Designing a minibinder against TehB

The binder covered an exposed strand of the tellurite resistance protein TehB from Bacillota, together with the loops at either end and a neighbouring helix. All structures and outcomes here were computed, and none was checked by experiment.

Target sequence: MRLYVFSEKYDLIIAHGILQFIKKNDRDKFIKYMKANTKHSGYNVIAVFTDTIELPKDLEKHLIGIFKEEEIKSYYDDWEIEMFESYIFEDEHENGLRHSHAINKIVARKI

Starting binder: MLVRIFKLGWDDKDGEYVLTIYEYDEDKKKEKKLKKEKFKNIDEFFKIIKKHHNKNAKKIILIYQ

Co-folded model of the target and the binder:
């Protein structure tokens, strides 16, 4: 099945905390897929971990596609960026450990 | 409105991705688990997302669990 035959299907695609677990070449392909399958005036909403603070040791080996600060923004140069936010988030792991993560969040609208 | 939700995880024991697919009905505010798929290659991820396309779902959520 060819991607160019099946484009522009969704009003909204949200990718939350997922892309940093996918190696860089594959996450680049996935972002292209998301952009191609978004309708004109549709949105992509993405939150990713960045390496601006020290990575949690138990997650470091899984964060094979970690983003640089503002790197996610560069994928959307050809869209209208409605919001970009950089912040620290604390979560709790399955064994009760707490982690801090540097987050980039972007809301982009396809023109 | 129907939302298609894909929750991605990693199974260390088998060395595979695990993708759990849900459908959320915004009107009823009810989530239903549809399927669990395992795969090793990210190209299969794209195929699984496409396979579980619902023409009536205008929103897609992809999240790590």

The binder's fourth strand paired with the target's Leu12 to His16, while its helix lay against the target's Phe30. Each design was made from the best design so far and compared with it. Below, mutated residues belong to the binder and their contact partners to the target.

The first design was Leu8Ser + Phe45Pro + Ile60Pro. Leu8 had touched Ile18 and Phe45 had touched Phe30, while Ile60 lay against Tyr10 and Ile13 and made backbone hydrogen bonds with Leu12 and Ile14. Predicted affinity was lower, and no reliable binding arrangement emerged. Proline lacks a backbone NH, so it may have disrupted both the strand pairing and the helix.

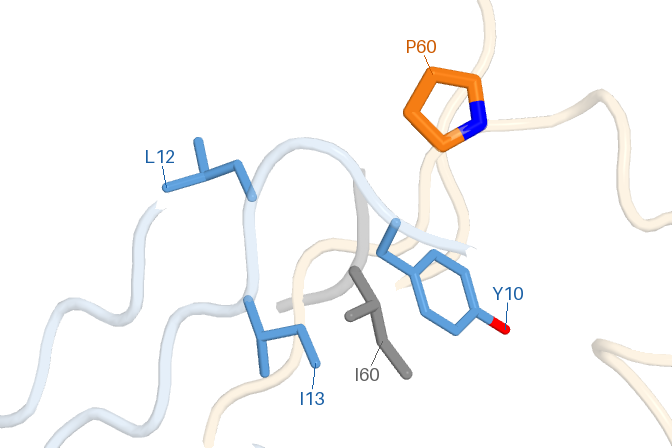
Ile60Pro overlaid on the earlier pose near target Tyr10, Leu12 and Ile13, with the old side chain gray, the new one orange and target residues blue. Each close-up shows one of several predicted models, with close polar atoms joined by dashes; the discussion ignores those that don't recur across predictions.

Ile42Lys + Ile60Lys + Leu62Gln changed Ile60 along with Ile42, which rested on Asp26, and Leu62, a paired strand residue touching Ala15 and Phe30. The design came out behind in the prediction, and its placement was uncertain. Polar side chains probably suited this largely hydrophobic surface poorly.

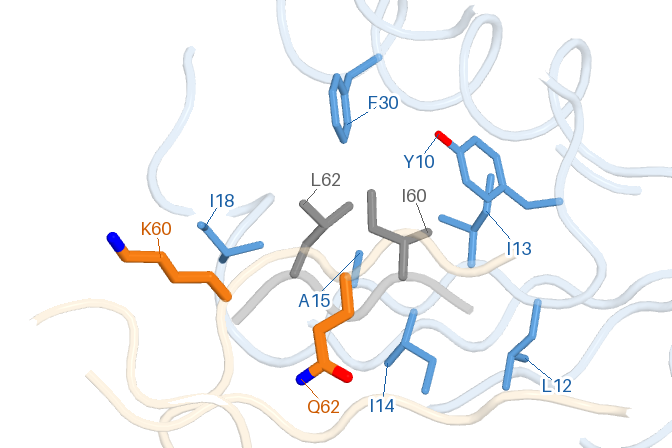
Leu62Gln and Ile60Lys near target Tyr10, Ile13, Ala15 and Phe30.

Lys58Leu + Ile60Met altered Ile60 and a loop lysine that bonded to Asp11 through its backbone and sat near the like charge of Lys39. Predicted binding was essentially unchanged, and the starting design stayed. Met60 kept the isoleucine's contacts and Leu58 kept the backbone bond, though binder Ile63 lost touch with His16. Removing the charge clash brought no evident net gain.

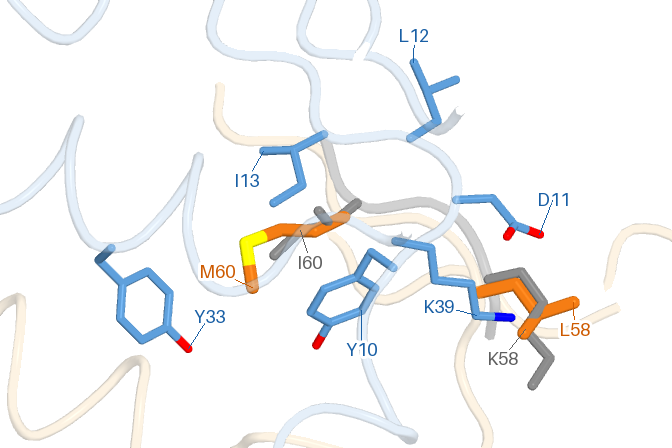
Ile60Met and Lys58Leu near target Tyr10, Asp11, Ile13 and Lys39.

His53Leu + Ile60Tyr replaced two neighbours of target Tyr10, of which His53 had hydrogen-bonded to it. The pair was predicted to diminish binding and gave no dependable pose. Leucine's side chain cannot make that bond, and tyrosine may have been too bulky at 60.

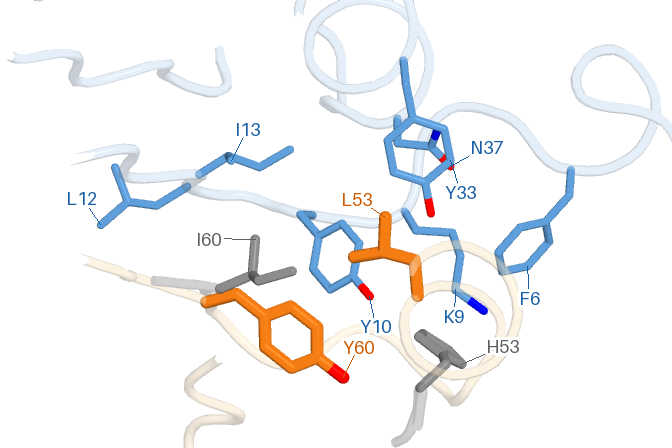
Ile60Tyr and His53Leu overlaid on the earlier pose near target Tyr10 and Ile13.

Leu8Met + Ile60Leu exchanged the hydrophobic residues facing Ile18 and the Tyr10–Ile13 patch, respectively. Predicted affinity was higher, and both mutations were carried forward. Each kept its predecessor's contacts, and binder Lys58 gained a backbone bond with Leu12. A subtly different fit may have extended the strand pairing, though either mutation could have been responsible.

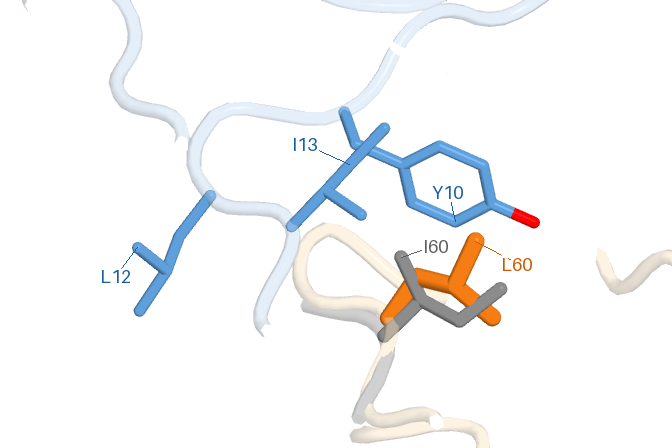
Ile60Leu beside target Tyr10, Leu12 and Ile13.

Phe45Met + Phe46Tyr changed the binder's helix, where both rings touched Phe30 and Phe46 also reached Lys29 and Tyr33. Predicted binding was weaker. Met45 made no lasting contact and Tyr46 lost Lys29, while binder Ile49 left Tyr33 and the Lys58 bond to Leu12 disappeared. The helices probably fitted together less closely.

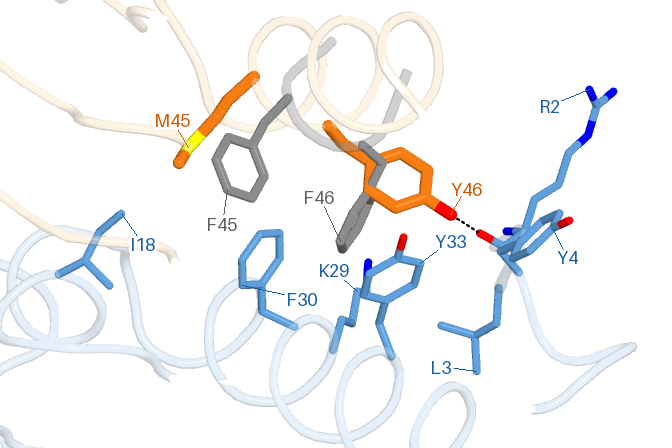
Phe46Tyr and Phe45Met near target Lys29, Phe30 and Tyr33.

In Ala57Val + Lys59Ile + Tyr64Phe, the alanine had only grazed Tyr10, the lysine had touched Leu12, and the tyrosine had met Ile18 and Phe21 and paired with His16. This design came out ahead in the prediction and became the best so far. Val57 leaned on Tyr10, Ile59 on Leu12 and Phe64 on Phe21, although Phe64's other contacts and the His53 hydrogen bond lapsed. Elsewhere, binder Trp10 reached target His62, Tyr17 bonded to the Phe21 backbone, and Ile42 met Phe30. Greater hydrophobic coverage plausibly helped.

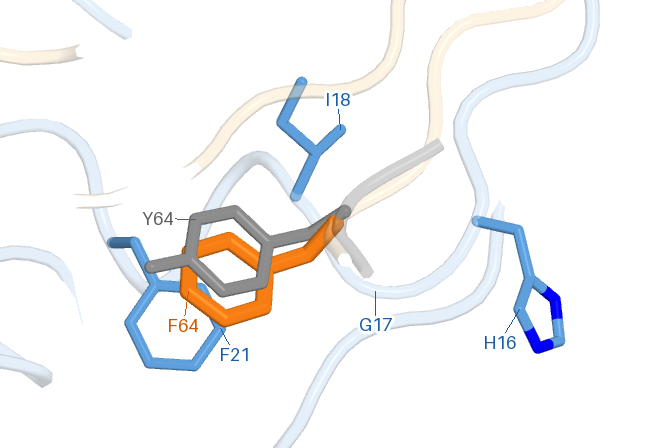
Tyr64Phe near target His16, Ile18 and Phe21.

Leu60Phe + Ile61Thr + Leu62His changed the middle of the paired strand, which covered Tyr10, Ile13, Ile14, Ile18 and Phe30. Predicted affinity was much lower, and the binder found no convincing position. Extra bulk at 60 and polarity at 61 and 62 could each have spoiled the fit.

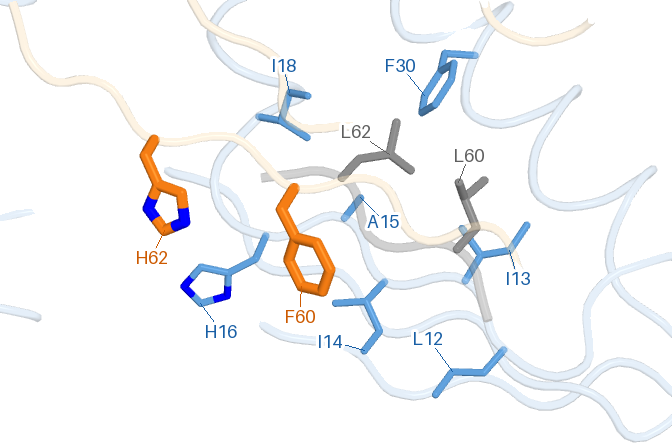
Leu60Phe and Leu62His overlaid on the earlier pose near target Ile13, Ile18 and Phe30.

Ile42Val + Phe46Ile + His53Arg involved Ile42 against Asp26 and Phe30, Phe46 against Phe30 and Tyr33, and His53, now barely reaching Glu8 and Tyr10. The set was predicted to boost binding and was kept. The smaller helix residues held their contacts, while Arg53 lay along Glu8 and Tyr10 and hydrogen-bonded to Tyr10 and the Glu8 backbone. Binder Asp43 gained a salt bridge with Lys29, Ile49 met Phe30, and Lys58 rested on Asp11. Arginine's reach and a reseated helix may both have contributed.

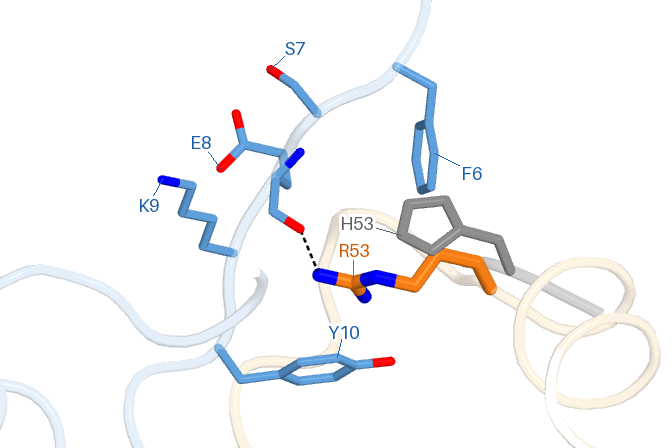
His53Arg beside target Glu8, Lys9 and Tyr10.

Ile49Val + Arg53Tyr + Lys55Gln replaced that arginine, the isoleucine on Phe30 and Tyr33, and a lysine resting on Glu8. Predicted binding was far weaker. Val49 lost Phe30, Tyr53 touched only Lys9, and Gln55 had no stable partner. Binder Lys58 and Leu62 also lost packing, suggesting a looser hold on both loop and helix.

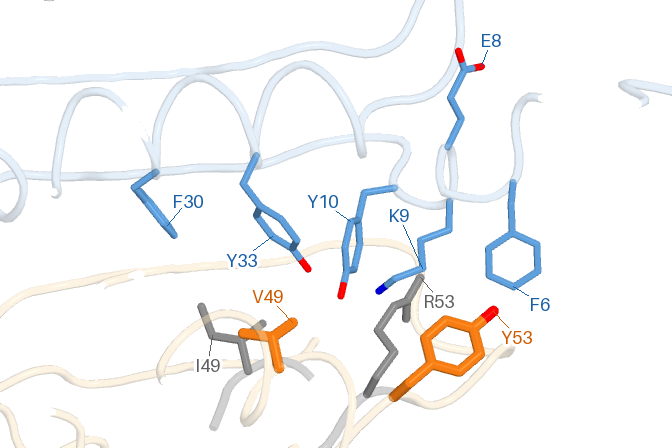
Arg53Tyr and Ile49Val near target Glu8, Lys9, Tyr10, Phe30 and Tyr33.

Arg53Ser + Leu60Ile changed the residue spanning Glu8 and Tyr10 and the one on Tyr10 and Ile13. The design scored far below the best so far in predicted binding. Ser53 still bonded to Tyr10 but missed Glu8, and Ile60 kept the leucine's contacts. Binder Ile49 lost Tyr33, and Lys58 no longer rested on Asp11. Serine's short reach was a likely cause, though the return to isoleucine may also have mattered.

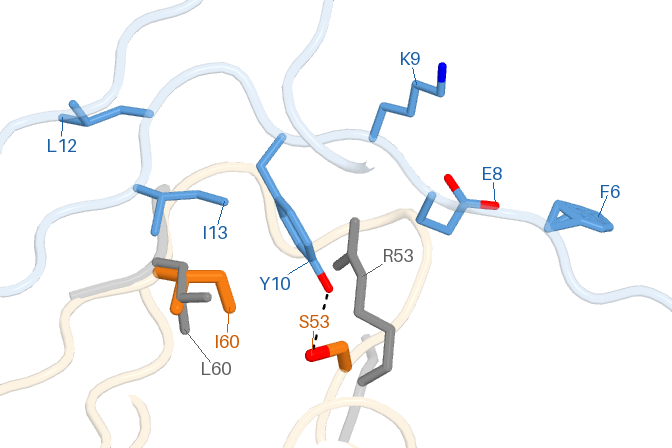
Leu60Ile and Arg53Ser near target Glu8, Tyr10 and Ile13.

Asn41Thr + Ile63Glu altered a loop residue with no regular target contact and a strand residue that just brushed His16 and Ile18. Predicted affinity was higher, and both mutations were retained. Thr41 and Glu63 touched the target as little as their predecessors had, so the contacts did not explain the gain.

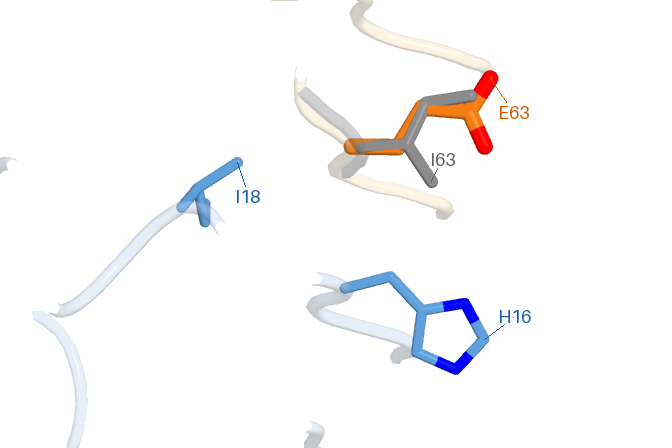
Ile63Glu near target His16 and Ile18.

Leu60Gln + Leu62Arg + Glu63Gln replaced that peripheral glutamate and the leucines covering Tyr10, Ile13, Ile18 and Phe30. The design came out far behind in the prediction, without a trustworthy pose. Burying polar or charged groups in place of the leucines was probably costly.

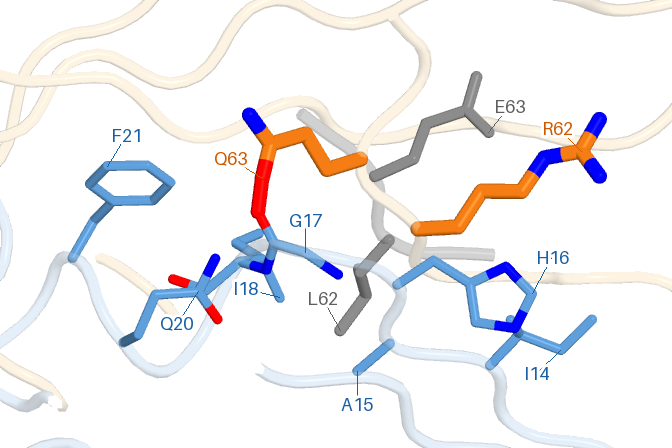
Leu62Arg and Glu63Gln near target Ile14, His16 and Ile18.

Tyr17Leu + Arg53Ser + Leu60Tyr changed the tyrosine bonded to the Phe21 backbone, the arginine on Glu8 and Tyr10, and the leucine on Tyr10 and Ile13. Together they were predicted to diminish binding sharply. Leu17 lost contact, Ser53 kept only its Tyr10 hydrogen bond, and binder Ile49 left Tyr33. Tyr60 maintained the strand pairing but lost Ile13, suggesting that its ring fitted poorly.

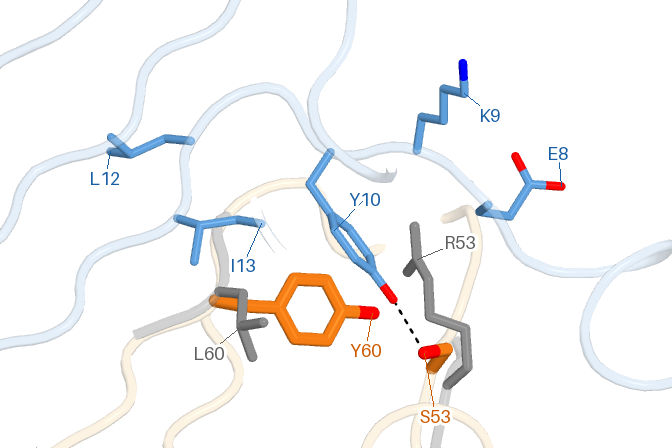
Leu60Tyr and Arg53Ser near target Glu8, Tyr10 and Ile13.

Tyr17Phe + Ile49Leu + Ile61Val acted on the same tyrosine, the isoleucine on Phe30 and Tyr33, and the isoleucine on Ile14. Predicted affinity was about level, so these mutations were not kept. Phe17 traded its hydrogen bond for packing on Phe21, while Leu49 and Val61 preserved their contacts. Binder Ile46 gained Lys29 and Lys50 gained Tyr33, but Lys58 lost its packing on Asp11, so the changes may have balanced.

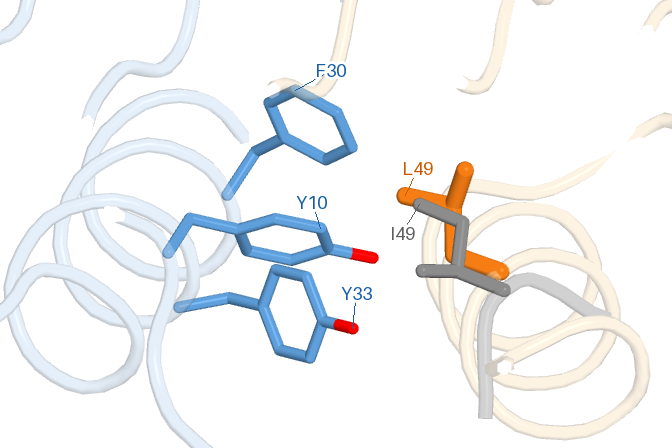
Ile49Leu near target Tyr10, Phe30 and Tyr33.

Ile59Leu + Leu60Phe + Ile61Met changed consecutive strand residues lying on Leu12, the Tyr10–Ile13 patch and Ile14. Predicted binding was much weaker, with no well-defined pose. All three remained hydrophobic, which pointed to shape: the ring may have crowded position 60, and losing two β-branched residues may have destabilised the strand.

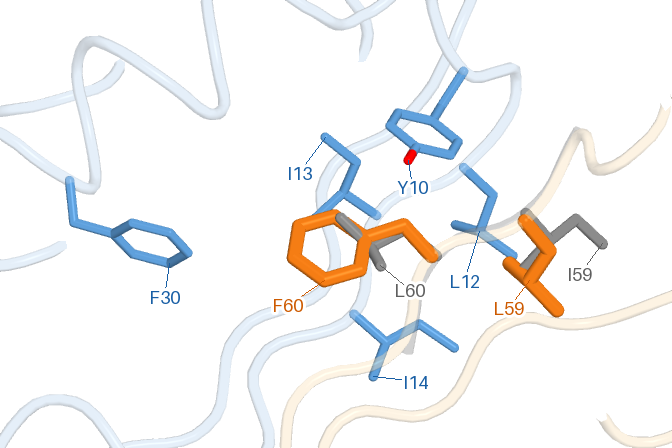
Leu60Phe and Ile59Leu near target Tyr10, Leu12, Ile13 and Ile14.

The best design overall carried Leu8Met + Asn41Thr + Ile42Val + Phe46Ile + His53Arg + Ala57Val + Lys59Ile + Ile60Leu + Ile63Glu + Tyr64Phe. Its predicted binding was far stronger than the start's, and its interface was modelled with confidence.

Final binder: MLVRIFKMGWDDKDGEYVLTIYEYDEDKKKEKKLKKEKFKTVDEFIKIIKKHRNKNVKILILEFQ

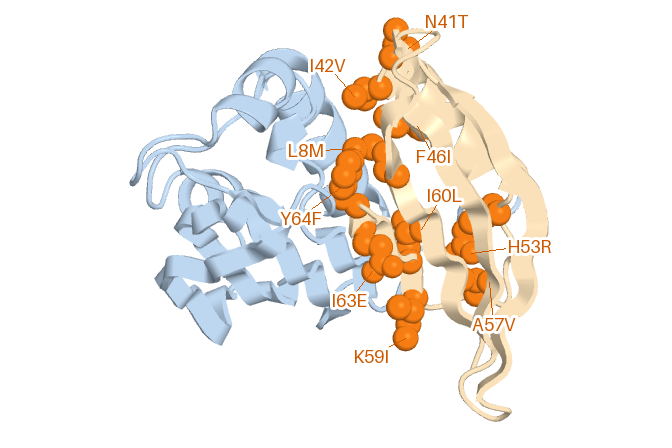
The whole final complex, with the target pale blue, the binder pale orange and the side chains that differ from the start as orange spheres.

The predictions favored a binder strand, positions 58 to 64, paired with target Asp11 to His16 and carrying hydrophobic side chains: isoleucine at 59, isoleucine or valine at 61, leucine at 60 and 62, and phenylalanine at 64. Position 60 appeared to need a medium aliphatic residue against target Tyr10 and Ile13, whereas peripheral position 63 accepted a charge. On the binder's helix, they favored Val42, Phe45, Ile46 and isoleucine or leucine at 49 around target Phe30 and Tyr33, with Asp43 opposite Lys29. At the edges, binder Arg53 supplied a long hydrogen-bond donor for target Glu8 and Tyr10, Met8 covered Ile18, and aromatic residues at 10 and 17 met Phe21.

The predictions disfavored designs with proline in the strand or helix, aromatic or polar residues at 60, polar residues at 62, or serine or tyrosine in place of Arg53. Because mutations always came in groups, these preferences remained inferences about the individual positions.